Fitting a minibinder to the glycine cleavage H protein

A tyrosine sits in a loop near the first strand of our target, offering a binder both an aromatic ring to lean on and a backbone to hydrogen bond with. The target is the lipoyl-binding domain of the glycine cleavage system H protein from Myxococcus xanthus, and its partner here is a 64-residue minibinder. All structures and binding effects are predicted from modelled interfaces, not measured.

Target sequence: SVVVGVTQHAQESLGDVVYVELPKVGSTVTEGKQFGVIESTKAVSELYSPLTGKVVKVNDGLSDNPSTVNTDPYGAGWIVEIE

Starting binder: MSKYKRIVAIKNGDKTDIYGVDENNKIVRVKSDDIDVDVSLDDDGNPVVETDEDGIFLWIRFTN

The predicted pose of the binder on its target:
Amino acid sequence: SVVVGVTQHAQESLGDVVYVELPKVGSTVTEGKQFGVIESTKAVSELYSPLTGKVVKVNDGLSDNPSTVNTDPYGAGWIVEIE
Amino acid sequence: MSKYKRIVAIKNGDKTDIYGVDENNKIVRVKSDDIDVDVSLDDDGNPVVETDEDGIFLWIRFTN
């Protein structure tokens, strides 16, 4: 499986993240199709999947602490796991 | 893709470029929709995107 997150460039472009909408575990994401939403103080941005697969895990911690996307995008700020 | 320890996905709308990072930290473009970006690794091995373009660029990491 693979873990997906946003790059440092992306979190800088987004600004302060206040809400993250993630797909349900068990659902299928499709390359090039929207699979989630990140809402920041600046804008609402759609997340488009980089590959096709089944969502096996989501980062539930982003519900309480969405700013983790900004502070640790490559670690604790991960978004989904896809197989 | 199992030959890569890390995959970087670069998204700009519908377009996706995919880069693989092998065990020697060599970056290989695996798939391209011609997104105009540069991908490198920082001191911690994290994929960094350098571009003048706006976008929500993503990274991918294998778990096994």
């Amino acid at each position: 499986s693979v873990v997906v997150g946003v790059t440092q460039h992306a979190q800088e472009s987004l600004g302060d993240v206040v809400y993250v909408e993630l797909p349900k575990v068990g659902s299928t994401v499709t390359e090039g199709k929207q699979f989630g939403v990140i809402e920041s103080t600046k804008a609402v941005s759609e997340l488009y999947s980089p590959l096709t697969g089944k969502v096996v895990k989501v980062n539930d911690g982003l519900s309480d602490n969405p700013s983790t996307v900004n502070t640790d995008p490559y670690g604790a700020g991960w978004i989904v796991e896809i197989e | 893709m199992s030959k890569y320890k890390r995959i970087v996905a670069i998204k700009n709308g519908d377009k996706t470029d995919i880069y693989g990072v092998d065990e020697n930290n060599k970056i290989v473009r695996v798939k391209s929709d011609d997104i105009d970006v540069d991908v490198s690794l920082d001191d911690d091995g994290n994929p960094v995107v350098e571009t003048d373009e706006d976008g929500i660029f993503l990274w991918i990491r294998f778990t096994n």

That tyrosine is target Tyr74, and the binder meets it with Asn46, Pro47 and Trp59. The binder's sixth strand, from Phe57 to Thr63, pairs with the target's backbone between Ser1 and Thr7. Each design below is made from the best so far, the working design, and compared with it. Residues belong to the binder unless marked as the target's.

Swap in Gly13Phe and Phe57Ser and the binder is predicted to bind much like the starting design. Position 13 lies in a loop with no lasting target contact. On the sixth strand, serine gives up the ring's contact with target His9 but stays paired with target Thr7 through the backbone, which may be why the change is tolerated. Neither change is kept.

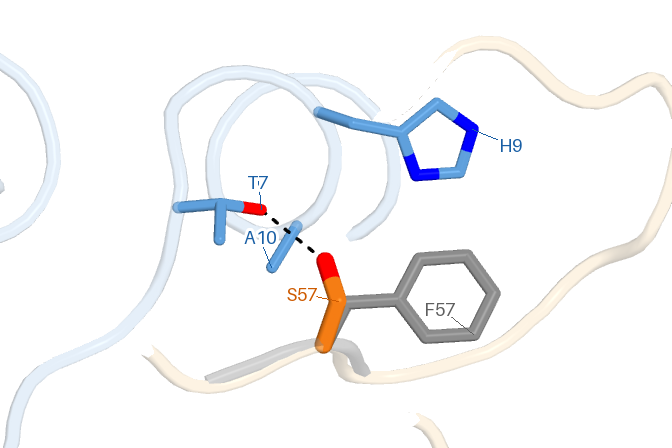
Phe57Ser beside target Thr7, His9 and Ala10, with the old side chain in gray, the new one in orange and the target's residues in blue. The close-ups each come from a single predicted structure, whose polar contacts are dashed; the description keeps to bonds found in a majority of the models.

The model suggests that Glu53Ser leaves affinity about where it was. This loop glutamate has a backbone hydrogen bond with target His9, whereas serine only grazes that residue. The bond seems dispensable, but with nothing gained, Glu53 stays.

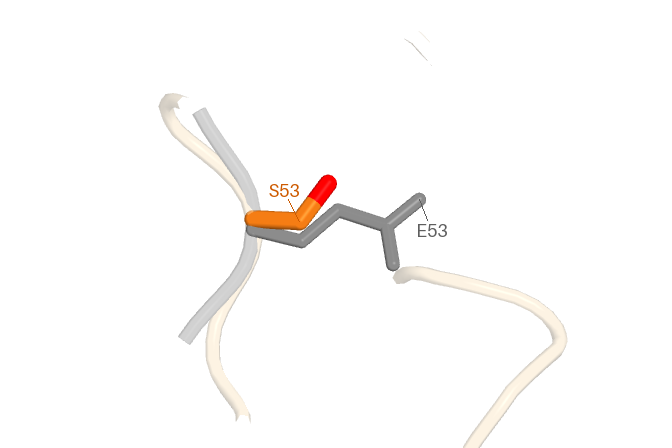
Glu53Ser, with no target residue near enough to draw.

Compared with the working design, the binder carrying Val49His and Trp59Thr shows a large loss of predicted affinity. Val49, on the fifth strand, rested against target Thr7. Trp59 lay across the target from Val3 to Thr7, reached target Pro73, Tyr74 and Trp78, and hydrogen bonded to the target backbone at Val6 and Pro73. Threonine cannot cover that surface, making it the likelier culprit, but the changes came together and the new complex cannot be modelled reliably.

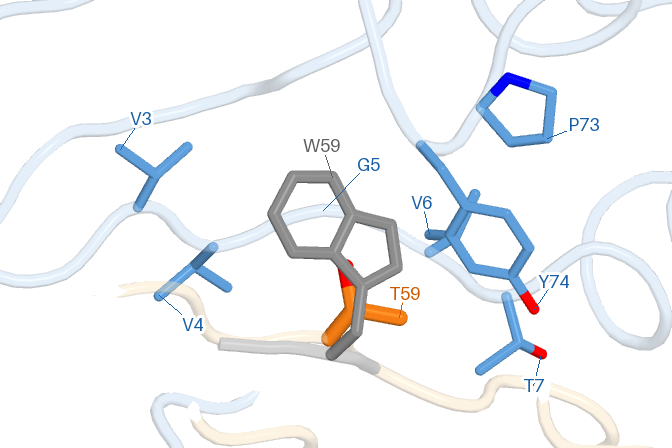
Trp59Thr with target Val3 through Thr7, Pro73 and Tyr74.

Together, Asn12Ala and Lys31Glu are neutral for predicted binding. Position 12, on the first strand, has no stable contact either way. Lys31, on the third, only brushes the target's Glu31, and reversing its charge removes what was probably a marginal interaction. The working design stands.

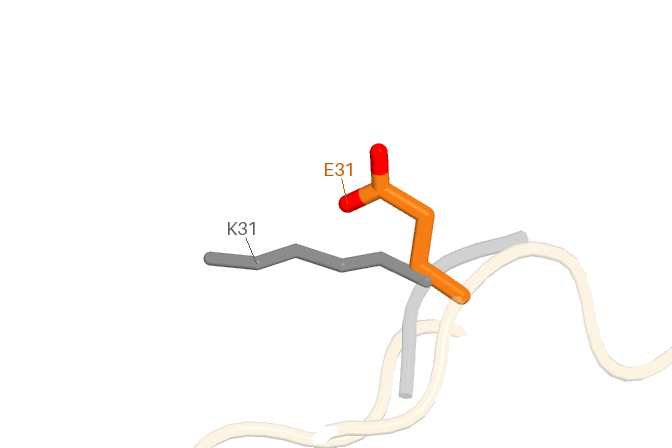
Lys31Glu, with the old binder laid onto the new pose and no target residue close enough to show.

Swap in Ile18Val, Trp59Ser, Ile60Tyr and Phe62Leu and the predicted binding ends up far weaker. Ile18, on the second strand, had no regular contact, while Ile60 and Phe62 lay against target Val4 and Val2, respectively. No trustworthy pose emerges to show the new contacts. Again a small polar residue has replaced Trp59, which strengthens the suspicion without isolating the cause.

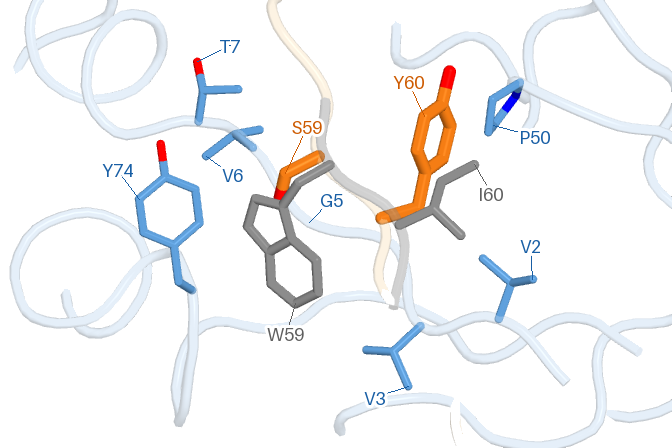
Trp59Ser and Ile60Tyr among target residues including Val2, Val3, Thr7, Pro50 and Tyr74.

The model suggests that Gly55Val with Ile60Ala leaves affinity lower than before. Loop residue Gly55 skimmed the target helix at His9, Ala10 and Ser13, and valine makes no steady contact there. Alanine at 60 keeps only a light touch on the target strand. Phe57 gains target Ala10, but Leu58 leaves target Pro50 and Glu53 loses its bond to target His9. Looser packing may be the cost, and the pair is dropped.

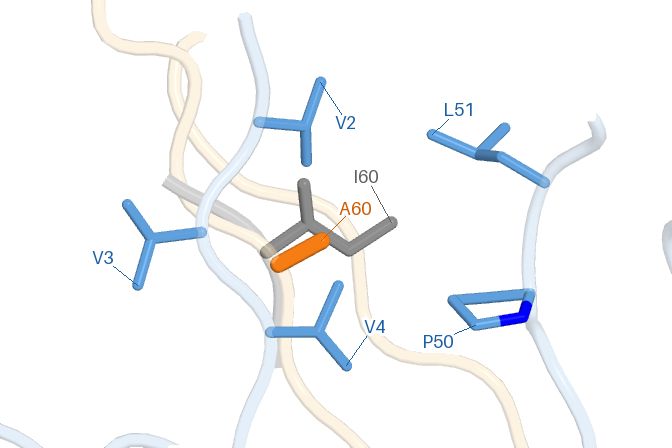
Ile60Ala near target Val2, Val3, Val4, Pro50 and Leu51.

Next to the working design, the binder carrying Thr63Phe shows essentially no change in computed affinity. At this end of the sixth strand, phenylalanine preserves the backbone pairing with target Ser1 and trades threonine's other hydrogen bonds there for contact with target Val3. Those effects may cancel, alongside some reshuffling around target Tyr48 and Pro50. The change is not kept.

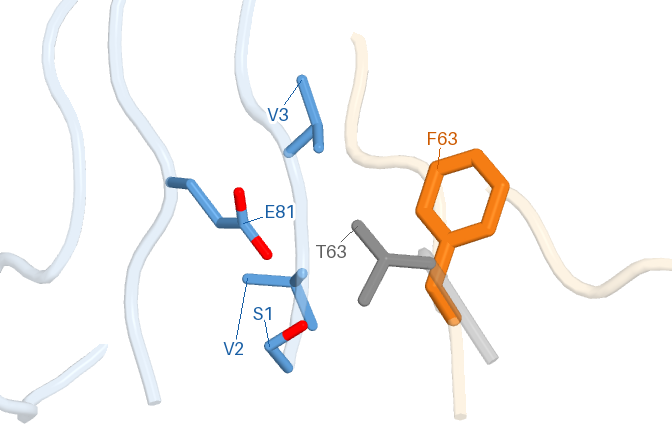
Thr63Phe with target Ser1, Val2, Val3 and Glu81.

Ala9Tyr is predicted to be strongly favorable for binding. On the first strand, alanine touched only target Pro50. Tyrosine retains that contact and reaches far enough to hydrogen bond with target Glu31. An aromatic ring suits a proline surface and a hydroxyl suits a carboxylate, a plausible explanation for a gain that belongs to this change alone. This becomes the working design.

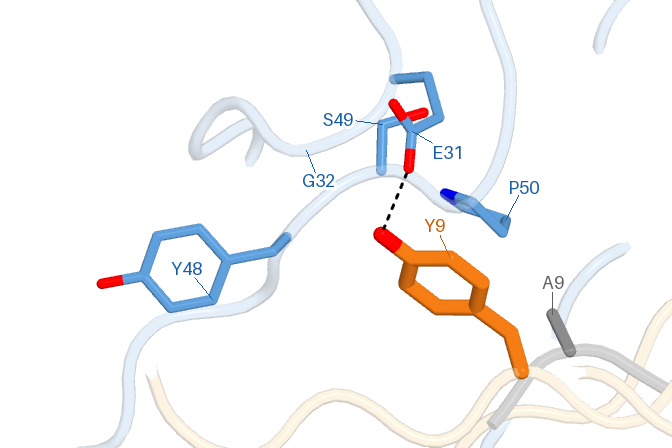
Ala9Tyr with target Glu31, Gly32, Tyr48, Ser49 and Pro50.

Swap in Tyr9Glu, Lys11Arg, Phe57Ala and Arg61Lys and the result is a much weaker binder in the model. Glu9 loses the bond to target Glu31, brings a like charge toward it and hardly reaches target Pro50. Nearby, Arg11 lacks lysine's close fit against target Tyr48. Positions 57 and 61 stay paired with the target strand but shed their packing against target His9 and Val3, respectively. Losing the tyrosine probably explains part of the fall.

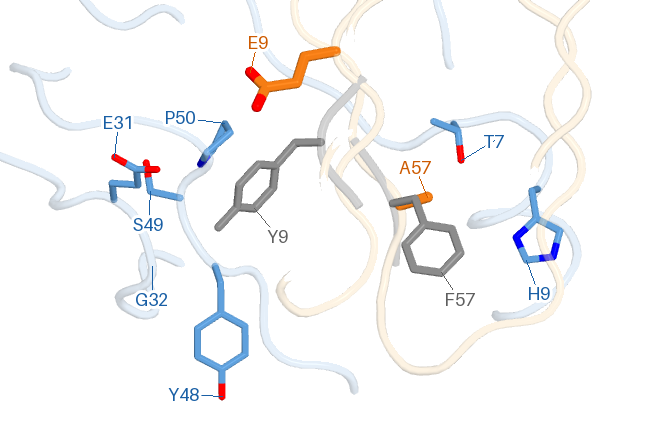
Phe57Ala and Tyr9Glu with target residues including Thr7, His9, Glu31 and Pro50.

The model suggests that Asn46Trp leaves affinity far lower. Both side chains, on the fifth strand, lie against target Tyr74. With tryptophan, however, neighboring Pro47 loses its packing and backbone hydrogen bond to that tyrosine, and Thr51 leaves target His9. New contacts from Val8 and Phe57 to target Thr7 do not compensate. The large ring may simply fit poorly here, and Asn46 stays.

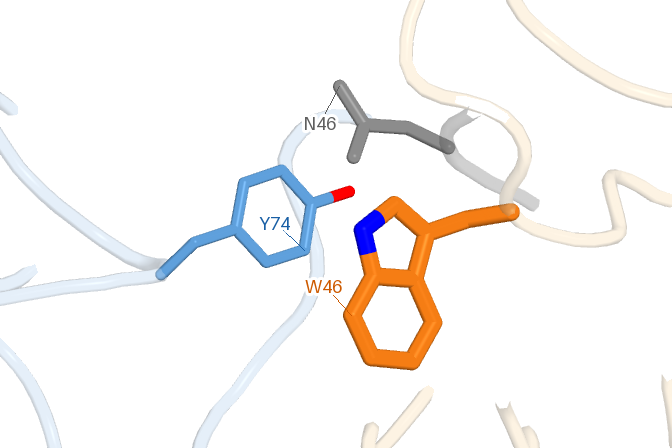
Asn46Trp beside target Tyr74, with the old binder laid onto the new pose.

Compared with the working design, the binder carrying Ile56Arg shows a steep drop in predicted affinity. This loop isoleucine nestled against target Leu14, Ser45 and Leu47, a largely nonpolar patch that probably has no place for a long, charged side chain. Arginine merely grazes target Thr7, and the binder shifts. Phe57 picks up target Ala10 and Leu14, while Tyr9 and Lys11 lose their hold on target Glu31, Pro50 and Tyr48.

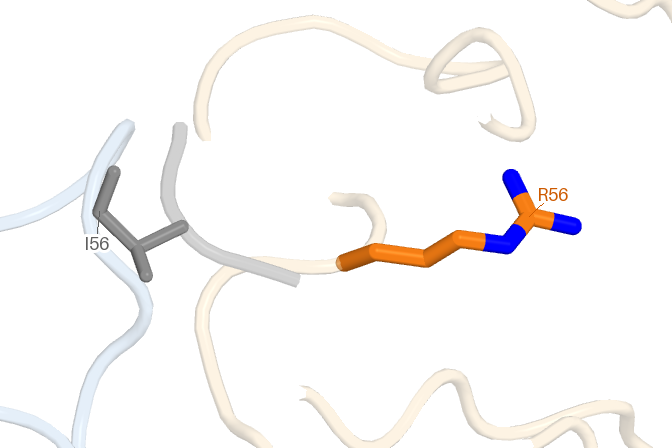
Ile56Arg, with the old binder overlaid on the new pose and no target residue within drawing range.

Asn46Trp combined with Arg61Ala is computed to be very unfavorable for binding. Trp46 again meets target Tyr74, and Ala61 keeps the backbone pairing with target Val3 while losing arginine's packing there. These modest differences do not explain so large a drop, and Pro47 keeps its contacts this time. Since Asn46Trp was costly alone, Arg61Ala cannot be judged separately.

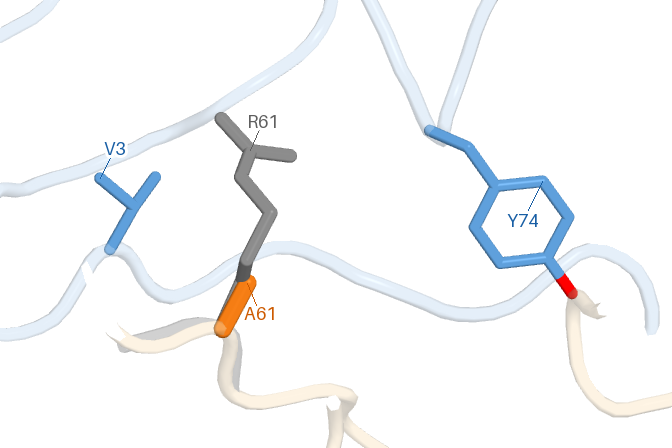
Arg61Ala with target Val3 and Tyr74.

Swap in Pro47Phe and the binder is expected to bind more weakly. The backbone hydrogen bond to target Tyr74 survives, but phenylalanine does not reproduce proline's snug fit against it. Farther away, Tyr9 loses its bond to target Glu31. Proline's compact, rigid ring may help seat the fifth strand, and it remains in the working design.

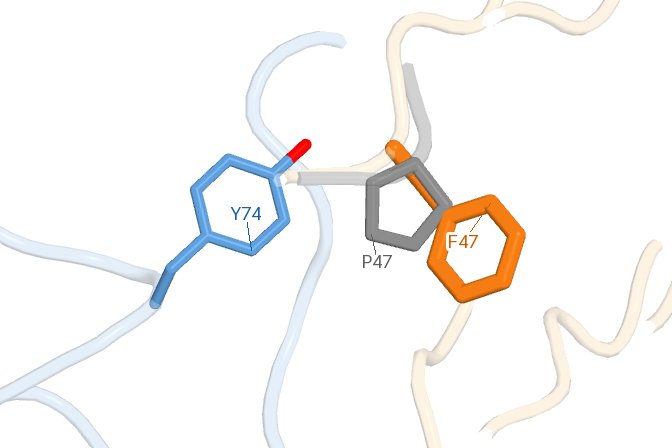
Pro47Phe beside target Tyr74.

The model suggests that Ile60Ala with Thr63Leu leaves affinity higher than before. Leucine keeps the backbone pairing with target Ser1 and replaces threonine's other hydrogen bonds with packing against target Ser1 and Val3. Position 60 gives up the contacts it had in the working design with target Val2 and Pro50, while Leu58 gains target Phe35. Leucine may suit the strand's end, but phenylalanine also reached target Val3 without benefit, and neither change is tested alone. Both are carried forward.

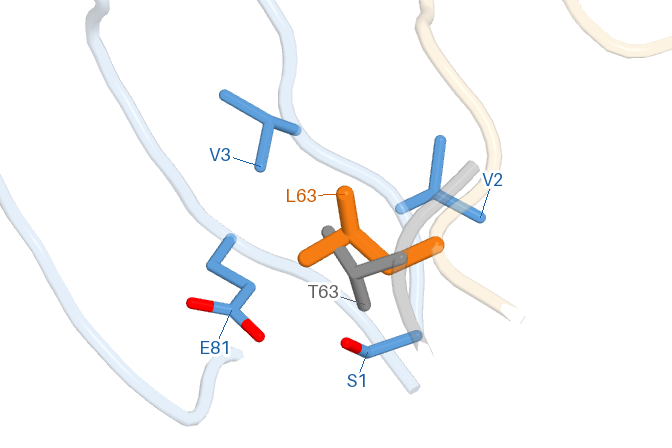
Thr63Leu with target Ser1, Val2, Val3 and Glu81.

Against this new working design, the binder carrying Pro47Ile, Gly55Met, Phe57Trp and Ala60Ile shows a large loss of predicted affinity. Each change adds bulk: at 47 beside target Tyr74, at 55 and 57 beside target His9, and at 60 along the target strand. Crowding or the missing proline could be responsible, but the binder's placement is too uncertain to tell. None is kept.

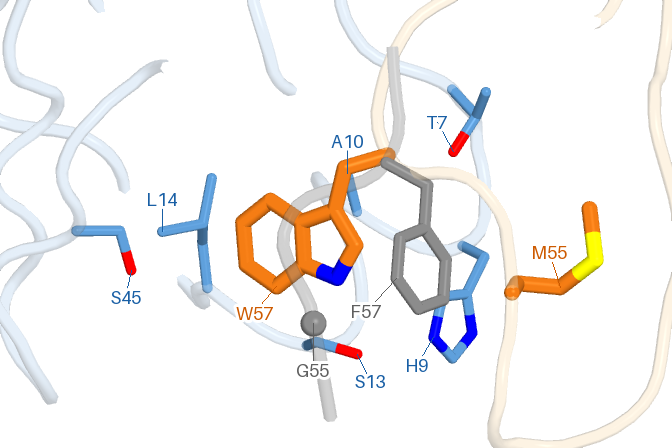
Phe57Trp and Gly55Met with target Thr7, His9, Ala10, Ser13, Leu14 and Ser45.

Taken together, Tyr9Ile, Lys11Ile, Asn46Glu and Trp59Tyr are strongly unfavorable for modelled binding. Positions 9, 11 and 46 still meet target Pro50, Tyr48 and Tyr74, respectively, but Ile9 has no hydroxyl to offer target Glu31. Tyr59 holds the pairing with target Gly5 yet loses target Val3, Val4 and Trp78 and the hydrogen bond to target Val6. The losses at 9 and 59 are plausible causes, though their shares are unknown.

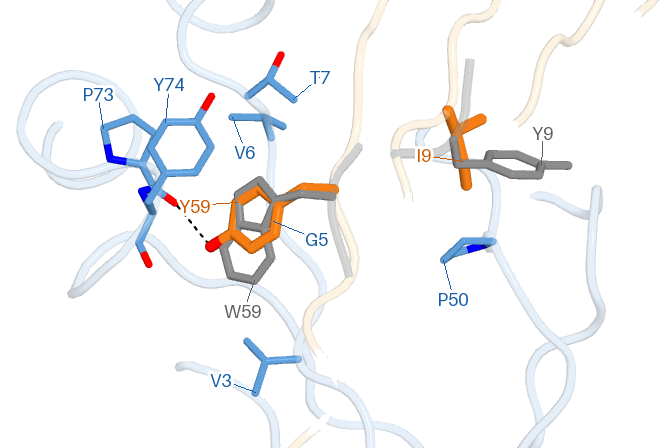
Trp59Tyr and Tyr9Ile with target residues including Val3, Gly5, Val6, Pro50 and Tyr74.

Swap in Met1Leu, Arg6Met, Gly55Val and Phe57Val and the design ends up a stronger predicted binder. Leu1, at the chain's start, brushes target Leu51, and position 6 on the first strand still has no steady contact. Val55 skims the target helix. Val57 keeps the backbone bonds to target Thr7 and rests against it instead of target His9. Lys11 gains target Gly32 and Arg61 bonds to the backbone of target Tyr74, while Glu53 and Leu58 lose contacts. Valine's liking for strands may help, but the contacts offer no clear cause. All four changes join the working design.

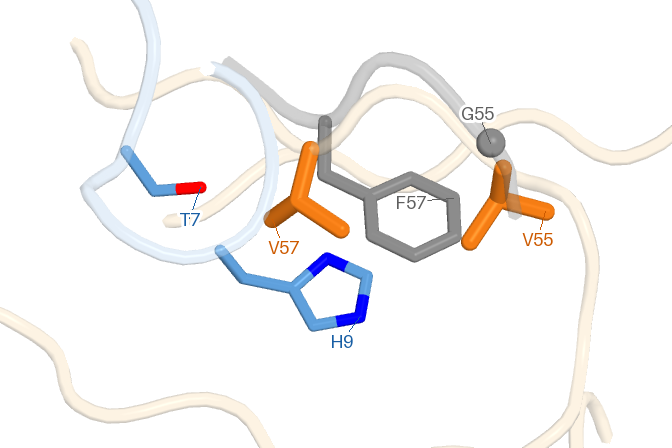
Phe57Val and Gly55Val beside target Thr7 and His9.

The model suggests that Lys11Asn leaves affinity roughly unchanged. Asparagine stays against target Tyr48 but loses target Gly32. Meanwhile Tyr9 gains contact with target Tyr48 and a hydrogen bond to the backbone of target Ser49, and Leu58 regains target Phe35. The exchange appears even, so Lys11 stays.

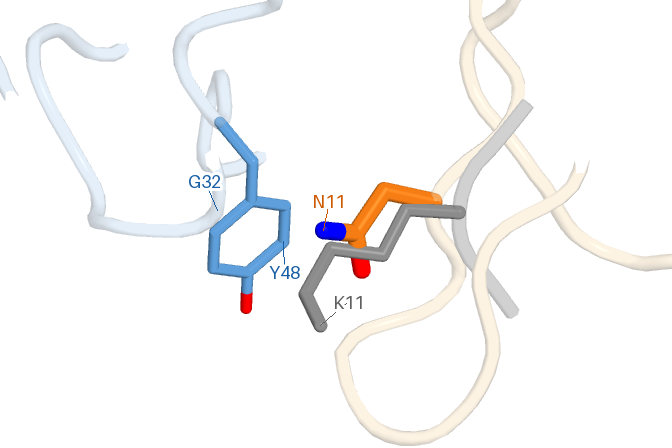
Lys11Asn with target Gly32 and Tyr48.

The best design overall carries Met1Leu, Arg6Met, Ala9Tyr, Gly55Val, Phe57Val, Ile60Ala and Thr63Leu. It is predicted to bind far better than the start, with a confidently modelled interface. It includes both Gly55Val and Ile60Ala, a pair that fared worse in the starting binder, so a setback in one background need not rule a change out.

Final binder: LSKYKMIVYIKNGDKTDIYGVDENNKIVRVKSDDIDVDVSLDDDGNPVVETDEDVIVLWARFLN

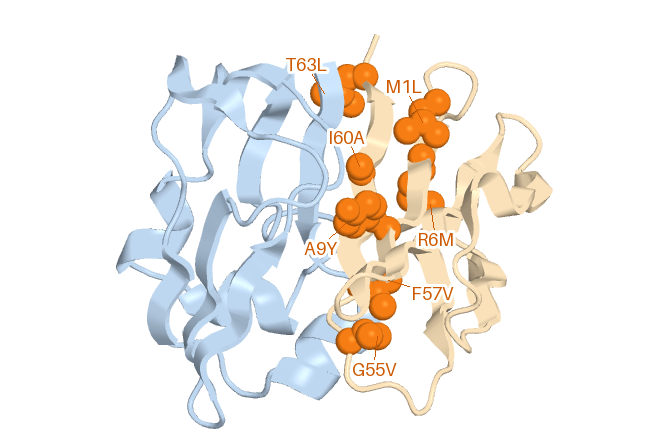
The whole final complex, with the target in pale blue, the binder in pale orange and side chains that differ from the start as orange spheres.

For this target, the predictions favor a binder strand that pairs with target Ser1, Val3, Gly5 and Thr7, with tryptophan at 59 spanning that strand and the target's Tyr74 loop. They favor tyrosine at 9 to join target Pro50 and Glu31, the clearest single gain, and a nonpolar side chain such as isoleucine at 56 against target Leu14. Beside target Tyr74 they prefer the compact Asn46 and Pro47.

There is more freedom at 11, 53, 57 and 63, with valine at 57 and leucine at 63 appearing in improved designs that preserve the backbone pairing. The predictions argue against large aromatic rings at 46 or 47 and arginine at 56. They also caution against replacing Tyr9 or Trp59: every design that did so, always alongside other changes, fared far worse.